# Editing an antibody Fv against programmed cell death protein 5

The target is programmed cell death protein 5: MADDELEAIRAKRMAELQQQMGGGEASQHREQQEEMKRRESEMKNQMLSQILDQQARARLNSIALVKPEKAKMVEGMLIQMASKGQLGGKIGDAQLVSMV

The starting Fv, numbered sequentially along each chain: VH: QVQLTESGPGLVAPSQSLSITCTVSGFSRTSKHIHWVRQPPGKGLEWLVVIHAADIIMYNSALKSRLSISKDNSKSQVFLKMNSLQTDDTAMYYCARGEAMEYWGQGTTLTVSS VL: DIELTQSPATLSVTPGDSVSLSCRASQSVSNYFHWYQQKSHESPRLLIKYISTLESGIPSRFSGSGSGTDFTLSINSVETEDFGMYFCQQSLYGVVTFGGGTKLEIK

In silico complex, binder last:
Amino acid sequence: MADDELEAIRAKRMAELQQQMGGGEASQHREQQEEMKRRESEMKNQMLSQILDQQARARLNSIALVKPEKAKMVEGMLIQMASKGQLGGKIGDAQLVSMV
Amino acid sequence: QVQLTESGPGLVAPSQSLSITCTVSGFSRTSKHIHWVRQPPGKGLEWLVVIHAADIIMYNSALKSRLSISKDNSKSQVFLKMNSLQTDDTAMYYCARGEAMEYWGQGTTLTVSS
Amino acid sequence: DIELTQSPATLSVTPGDSVSLSCRASQSVSNYFHWYQQKSHESPRLLIKYISTLESGIPSRFSGSGSGTDFTLSINSVETEDFGMYFCQQSLYGVVTFGGGTKLEIK
């Protein structure tokens, strides 16, 4: 128990030293990569929130907990359909279930 | 053959709102996405917003607080509104159709000047 | 937002030369990547969509290649009508960004 706290302090101090000593290119690259992932997730979620009604979003999140590969495939199909202009309106729960 | 025509006020004072219309005519198998894109004099292209057939709207994140887009399917028109205009909003404003912007209008000039 | 960096900013060539224009994305854009031409006092015109698909009516001397983050527009044997601005564009997740452009001008 005390070893975990001591290790956390050591890790924090090492991270601080790394930032000071030589953090330019490696630290900047990691921060850029994390920011890019965050922005990509935001864009994807903004699009999905317009494609799916509230009940369909909840179901897709539930599917993601049990079958993450299936949920990812369904997300990809929905995004591709929206990008190609193939959606006539929001996807409801029943429609989403038929895609699974 | 799809044709797009932009129409707008031409000259607007600072702090006012822009309202411009894209009128779409003709037939195409391309997607019915309508984009608004602007180009300040002597500069590059800046995308503003898209509206999809299913009313999916995506905005340029830096401008979304000032932008709105709507459509009237009975008139085949798409409307762009931009609030709180400043002089650096002076540009040519284009509408374009399709996911890859396959068709472009000739553009309409907006000058923001006191 | 996904940034697109075009290089060079200006490319001076003689008609008949073959050239390549570069566009680099700050992250992968899958195949949602397109090239446009804009001549003086004209609207942009789509040249190539989805990386390498030539738009109808565009001469076969234009071609596109690349993947992920690095993309190239090639013009084989530049003609006098090809001088002007060239823009790359990405549309991943329906959010669009243009590159800053490359000016193709006569040497």

All structures and binding effects here come from prediction, not measurement.

## Round 1: heavy-chain I57N

Predicted binding is much weaker than for the starting design, our initial reference. I57, in CDR-H2, hydrogen-bonds to target Q50 through its backbone. Asparagine could do the same, so that contact doesn't explain why the variant has no reliable pose.

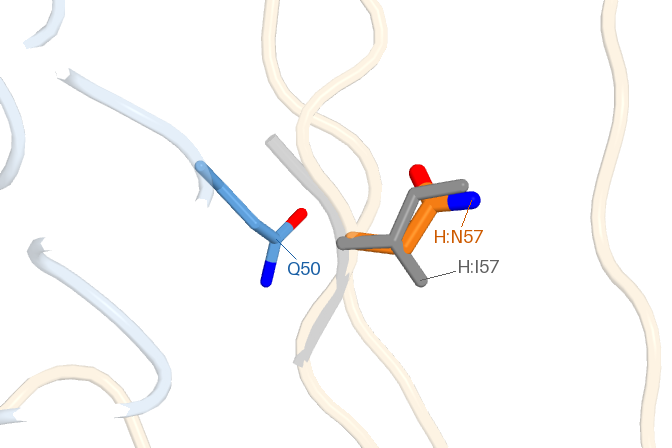
Heavy-chain I57N overlaid on the reference pose near target Q50, with the old side chain gray, the new one orange and target residues blue. The close-ups each come from a single predicted structure, whose polar contacts are dashed; the text goes by what most predictions agree on, which may be fewer bonds.

## Round 2: heavy-chain I56K, light-chain Y50N

This pair is computed to be very unfavorable. I56 rests against target Q50, and Y50, in CDR-L2, hydrogen-bonds to target K84. Lysine adds charge at a packing position and asparagine has less reach than tyrosine; either could matter, but the variant's placement is uncertain.

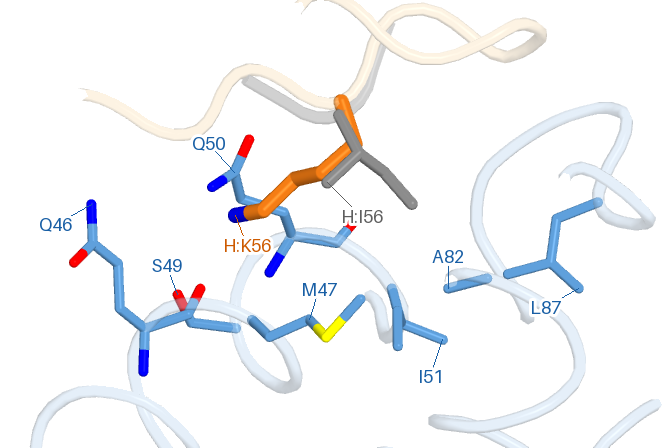
Heavy-chain I56K overlaid on the reference pose, near target Q50, I51 and L87.

## Round 3: light-chain Y50I, L92N and Y93Q

Predicted binding is far weaker, with no dependable pose. In CDR-L3, Y93 hydrogen-bonds to target E40 and packs against target E40, M43, K44 and I79, while L92 has no steady contact. Glutamine lacks that broad ring, and isoleucine cannot make Y50's hydrogen bond. The individual costs can't be separated.

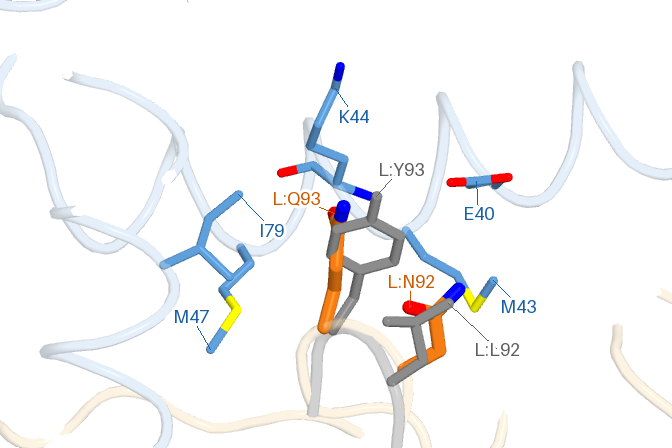
Light-chain Y93Q and L92N overlaid on the reference pose, beside target E40, M43 and K44.

## Round 4: light-chain F33L

Here predicted binding is weaker. F33, in CDR-L1, has no persistent target contact, yet the variant can't be placed confidently. The contacts offer no explanation, though the ring may support the loop from inside.

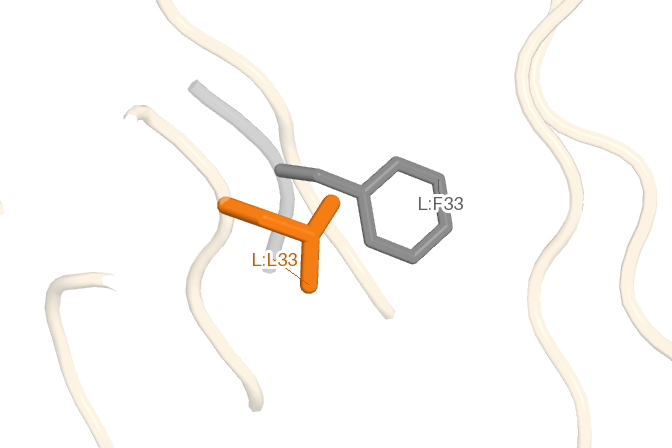
Light-chain F33L, with no target residue close enough to draw.

## Round 5: light-chain L92I and Y93S

Together these are computed to be strongly unfavorable, and the pose is unresolved. Serine keeps a hydroxyl but is probably too short to replace Y93's contacts with target E40 and M43. The added branching near the backbone at position 92 could also contribute.

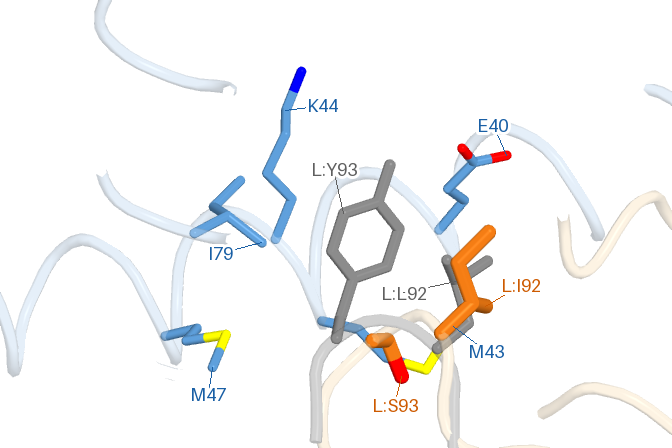
Light-chain Y93S and L92I overlaid on the reference pose, near target E40, M43 and I79.

## Round 6: heavy-chain H33Q, light-chain Y93K

Predicted binding is again much weaker. H33, in CDR-H1, hydrogen-bonds to the backbone of target S83, and glutamine changes that geometry. Lysine at 93 could in principle pair with target E40, but it gives up the ring, and no trustworthy pose emerges.

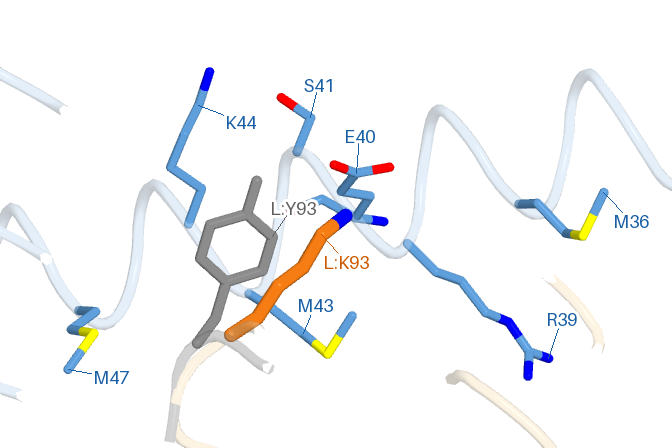
Light-chain Y93K overlaid on the reference pose, among target E40, M43 and K44.

## Round 7: heavy-chain I57N and M58Q

The combination is computed to be highly unfavorable, leaving the binding mode unclear. M58 lies against target Q46 and M47, where a polar amide may fit less well. Since I57N alone is already costly, this says little about M58Q.

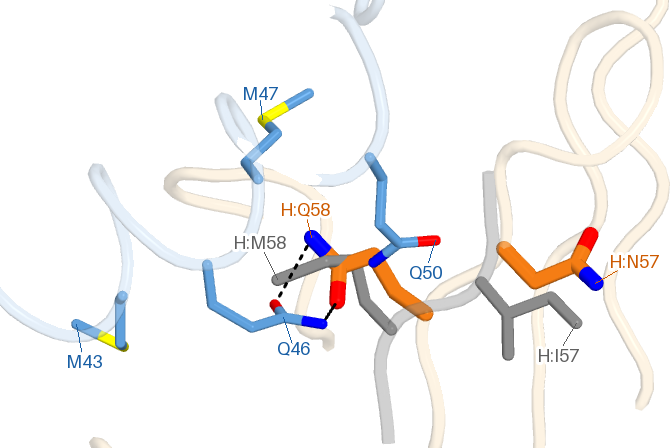
Heavy-chain M58Q and I57N, with target Q46, M47 and Q50.

## Round 8: light-chain Y93F

Even this small edit makes predicted binding far weaker and the pose uncertain. Phenylalanine keeps the ring and removes only the hydroxyl, which suggests that the hydrogen bond to target E40 matters beyond the packing.

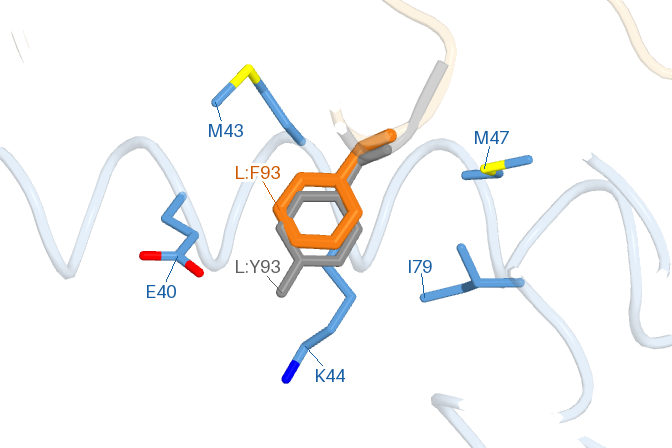
Light-chain Y93F beside target E40, M43, K44 and I79.

## Round 9: heavy-chain H52T

Predicted binding comes out much weaker. H52, in CDR-H2, hydrogen-bonds to the backbone of target A82. Short, branched threonine may not reach this surface, although there is no firm pose to check.

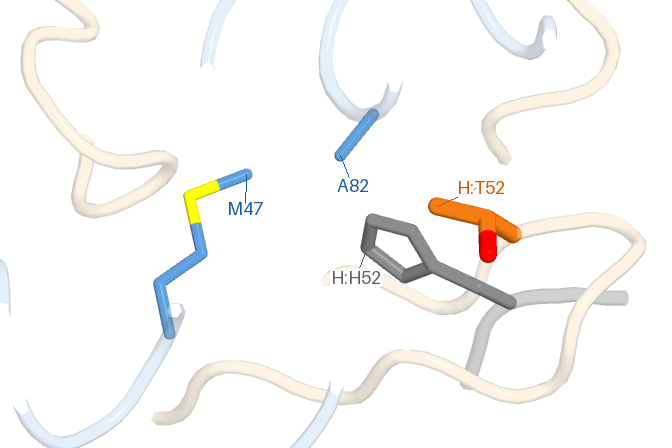
Heavy-chain H52T near target M47 and A82.

## Round 10: heavy-chain H33Y and E99D, light-chain Q27A

This set is computed to be very unfavorable, without a settled pose. H33 and the CDR-H3 residue E99 both touch target S83; one grows and the other shortens. Alanine also removes the CDR-L1 amide that hydrogen-bonds to target E40 and trims the side chain touching target M36. Any of the three could be responsible.

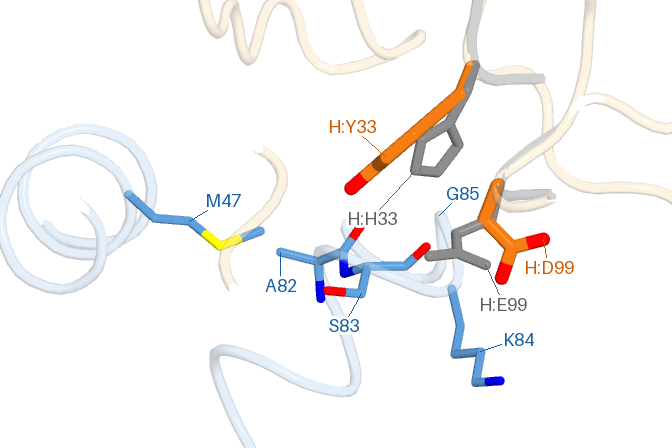
Heavy-chain H33Y and E99D overlaid on the reference pose, near target S83 and K84.

## Round 11: light-chain Y93H and G94N

Far weaker binding is predicted, and the placement is doubtful. Histidine can hydrogen-bond but has less reach than tyrosine toward target E40. G94 only grazes target M47, though replacing a glycine may restrict the loop's shape.

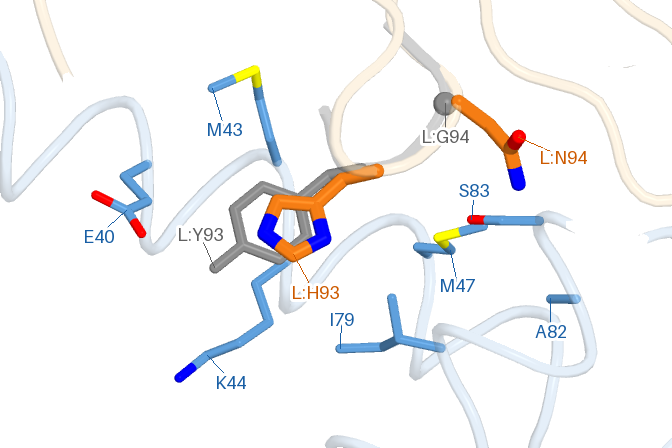
Light-chain Y93H and G94N overlaid on the reference pose, near target E40, M43 and M47.

## Round 12: heavy-chain A54S, light-chain Y93S

These edits are computed to be strongly unfavorable and yield no convincing pose. A54, in CDR-H2, sits against L87 and G89 in a target loop, and serine makes that spot more polar. Losing Y93 could account for the result by itself.

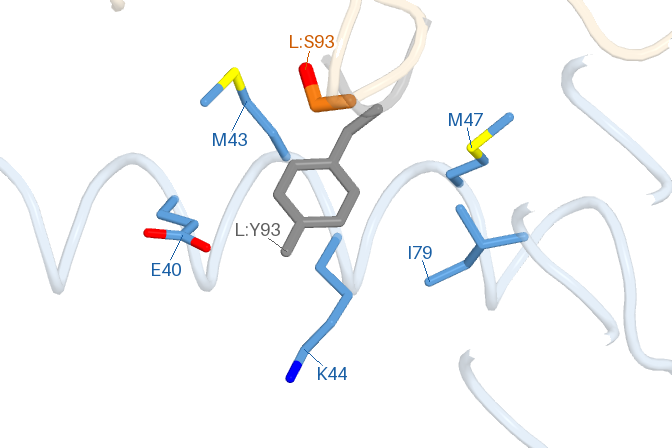
Light-chain Y93S overlaid on the reference pose, with target E40, M43 and K44.

## Round 13: light-chain L92N

Predicted binding is much stronger, and this becomes the reference. Where leucine had no steady contact, asparagine just brushes target M43. Meanwhile, light-chain I2 loses its packing on target M43, and light-chain Q27 its hydrogen bond to target E40. These contacts don't explain the gain; an effect on the loop's conformation is possible. Round 3's loss therefore probably came from its tyrosine edits.

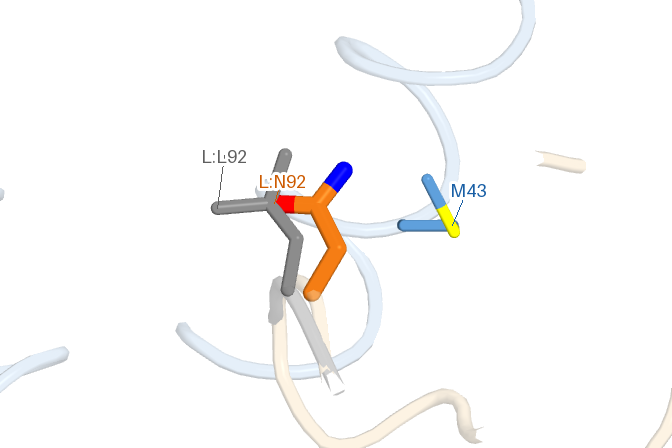
Light-chain L92N next to target M43.

## Round 14: light-chain Y32R and Y93R

Against the new reference, predicted binding is far weaker, with no credible pose. Y32, in CDR-L1, packs against target S83. Both rings give way to flexible positive side chains near target lysines K84 and K44, so lost packing and repulsion are both plausible.

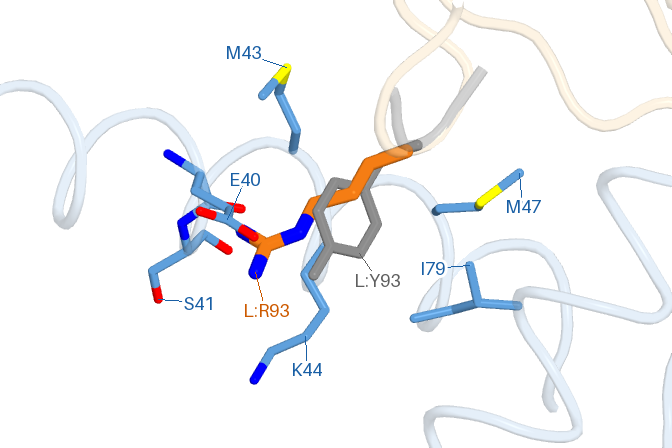
Light-chain Y93R overlaid on the reference pose, near target E40, M43 and K44.

## Round 15: heavy-chain I56F

The edit is computed to be very unfavorable. Isoleucine packs against target Q50 and I51, but phenylalanine keeps only Q50, and heavy-chain A54 loses contact with target L87. The larger ring may shift CDR-H2.

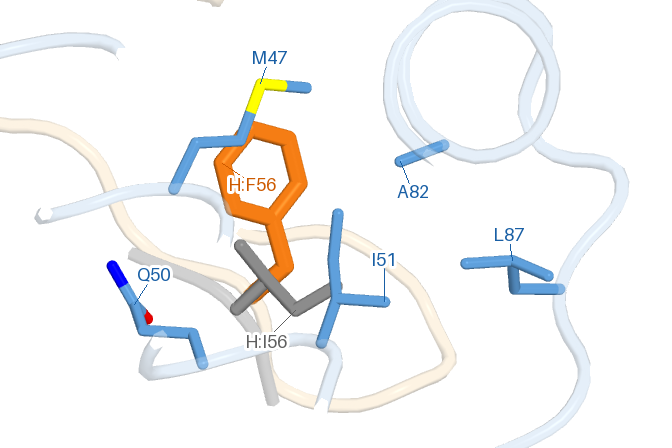
Heavy-chain I56F among target Q50, I51, A82 and L87.

## Round 16: light-chain N31E and Y32W

Stronger binding is predicted, so both edits join the reference. N31 had no regular target contact, whereas E31 hydrogen-bonds to target Q80. Tryptophan's larger ring extends the packing at position 32 from target S83 to K84 as well. Either or both may supply the gain.

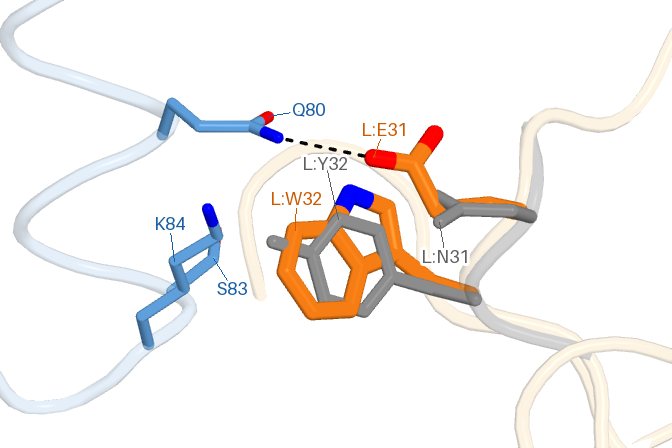
Light-chain Y32W and N31E with target Q80, S83 and K84.

## Round 17: heavy-chain I56F

On this updated reference, predicted binding is much weaker. Phenylalanine now keeps target Q50 and I51 and adds A82 and L87, but heavy-chain A54 trades target L87 and G89 for G88. Both I56F variants disturb A54, suggesting that the ring's extra contacts come at its neighbor's expense.

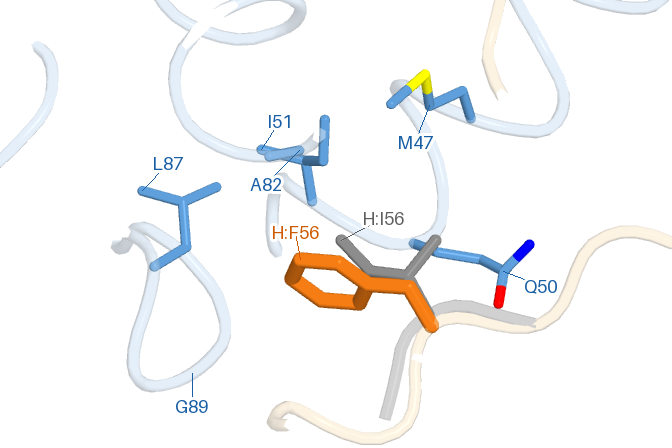
Heavy-chain I56F near target Q50, I51, A82, L87 and G89.

## Round 18: heavy-chain H33N and H52M, light-chain S91E

The trio is computed to be favorable and is carried forward. N33 preserves the hydrogen bond to the backbone of target S83. H52 by now only skims target M47 and A82, while flexible, nonpolar methionine packs against both and S83. In CDR-L3, E91 hydrogen-bonds to target S83, where serine had no steady contact.

Elsewhere, heavy-chain E99 gains packing on target K84, and light-chain E31 loses its bond to target Q80. A closer fit around target S83 may explain the gain, but no single edit can be credited.

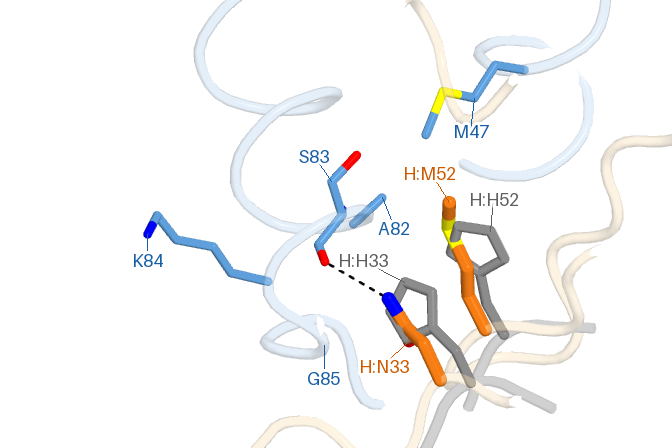
Heavy-chain H33N and H52M with target M47, A82 and S83.

## What this target wants from a binder

The best design combines heavy-chain H33N and H52M with light-chain N31E, Y32W, S91E and L92N. Its modelled interface is confident, and its predicted binding is much stronger than the start's.

Its sequence: VH: QVQLTESGPGLVAPSQSLSITCTVSGFSRTSKNIHWVRQPPGKGLEWLVVIMAADIIMYNSALKSRLSISKDNSKSQVFLKMNSLQTDDTAMYYCARGEAMEYWGQGTTLTVSS VL: DIELTQSPATLSVTPGDSVSLSCRASQSVSEWFHWYQQKSHESPRLLIKYISTLESGIPSRFSGSGSGTDFTLSINSVETEDFGMYFCQQENYGVVTFGGGTKLEIK

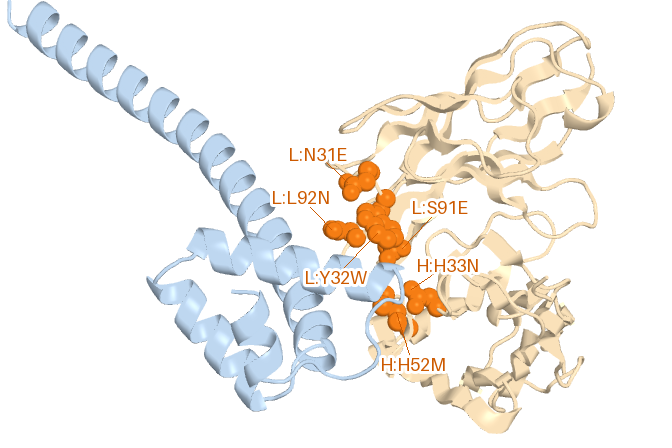
The whole final complex, with the target pale blue, the binder pale orange and side chains that differ from the start as orange spheres.

At the target's E40, M43, K44 and I79 patch, the predictions favor light-chain Y93, with both ring and hydroxyl. Every variant replacing it fares much worse, though only Y93F tests the position alone. Next door, they favor asparagine over leucine at light-chain 92.

Around target A82, S83 and K84, they favor hydrogen-bonding side chains (heavy-chain N33, light-chain E91) alongside broad packing (heavy-chain M52, light-chain W32), all introduced in groups. The final model also has salt bridges from heavy-chain E99 to target K84 and from light-chain D1 to target R39.

Along target M47, Q50, I51 and L87, the favored design keeps CDR-H2 nonpolar: small A54, branched I56 and I57, and flexible M58. The predictions argue against an aromatic ring at heavy-chain 56, asparagine at 57 and threonine at 52, and against shrinking light-chain F33 to leucine, even though it has no steady contact with the target.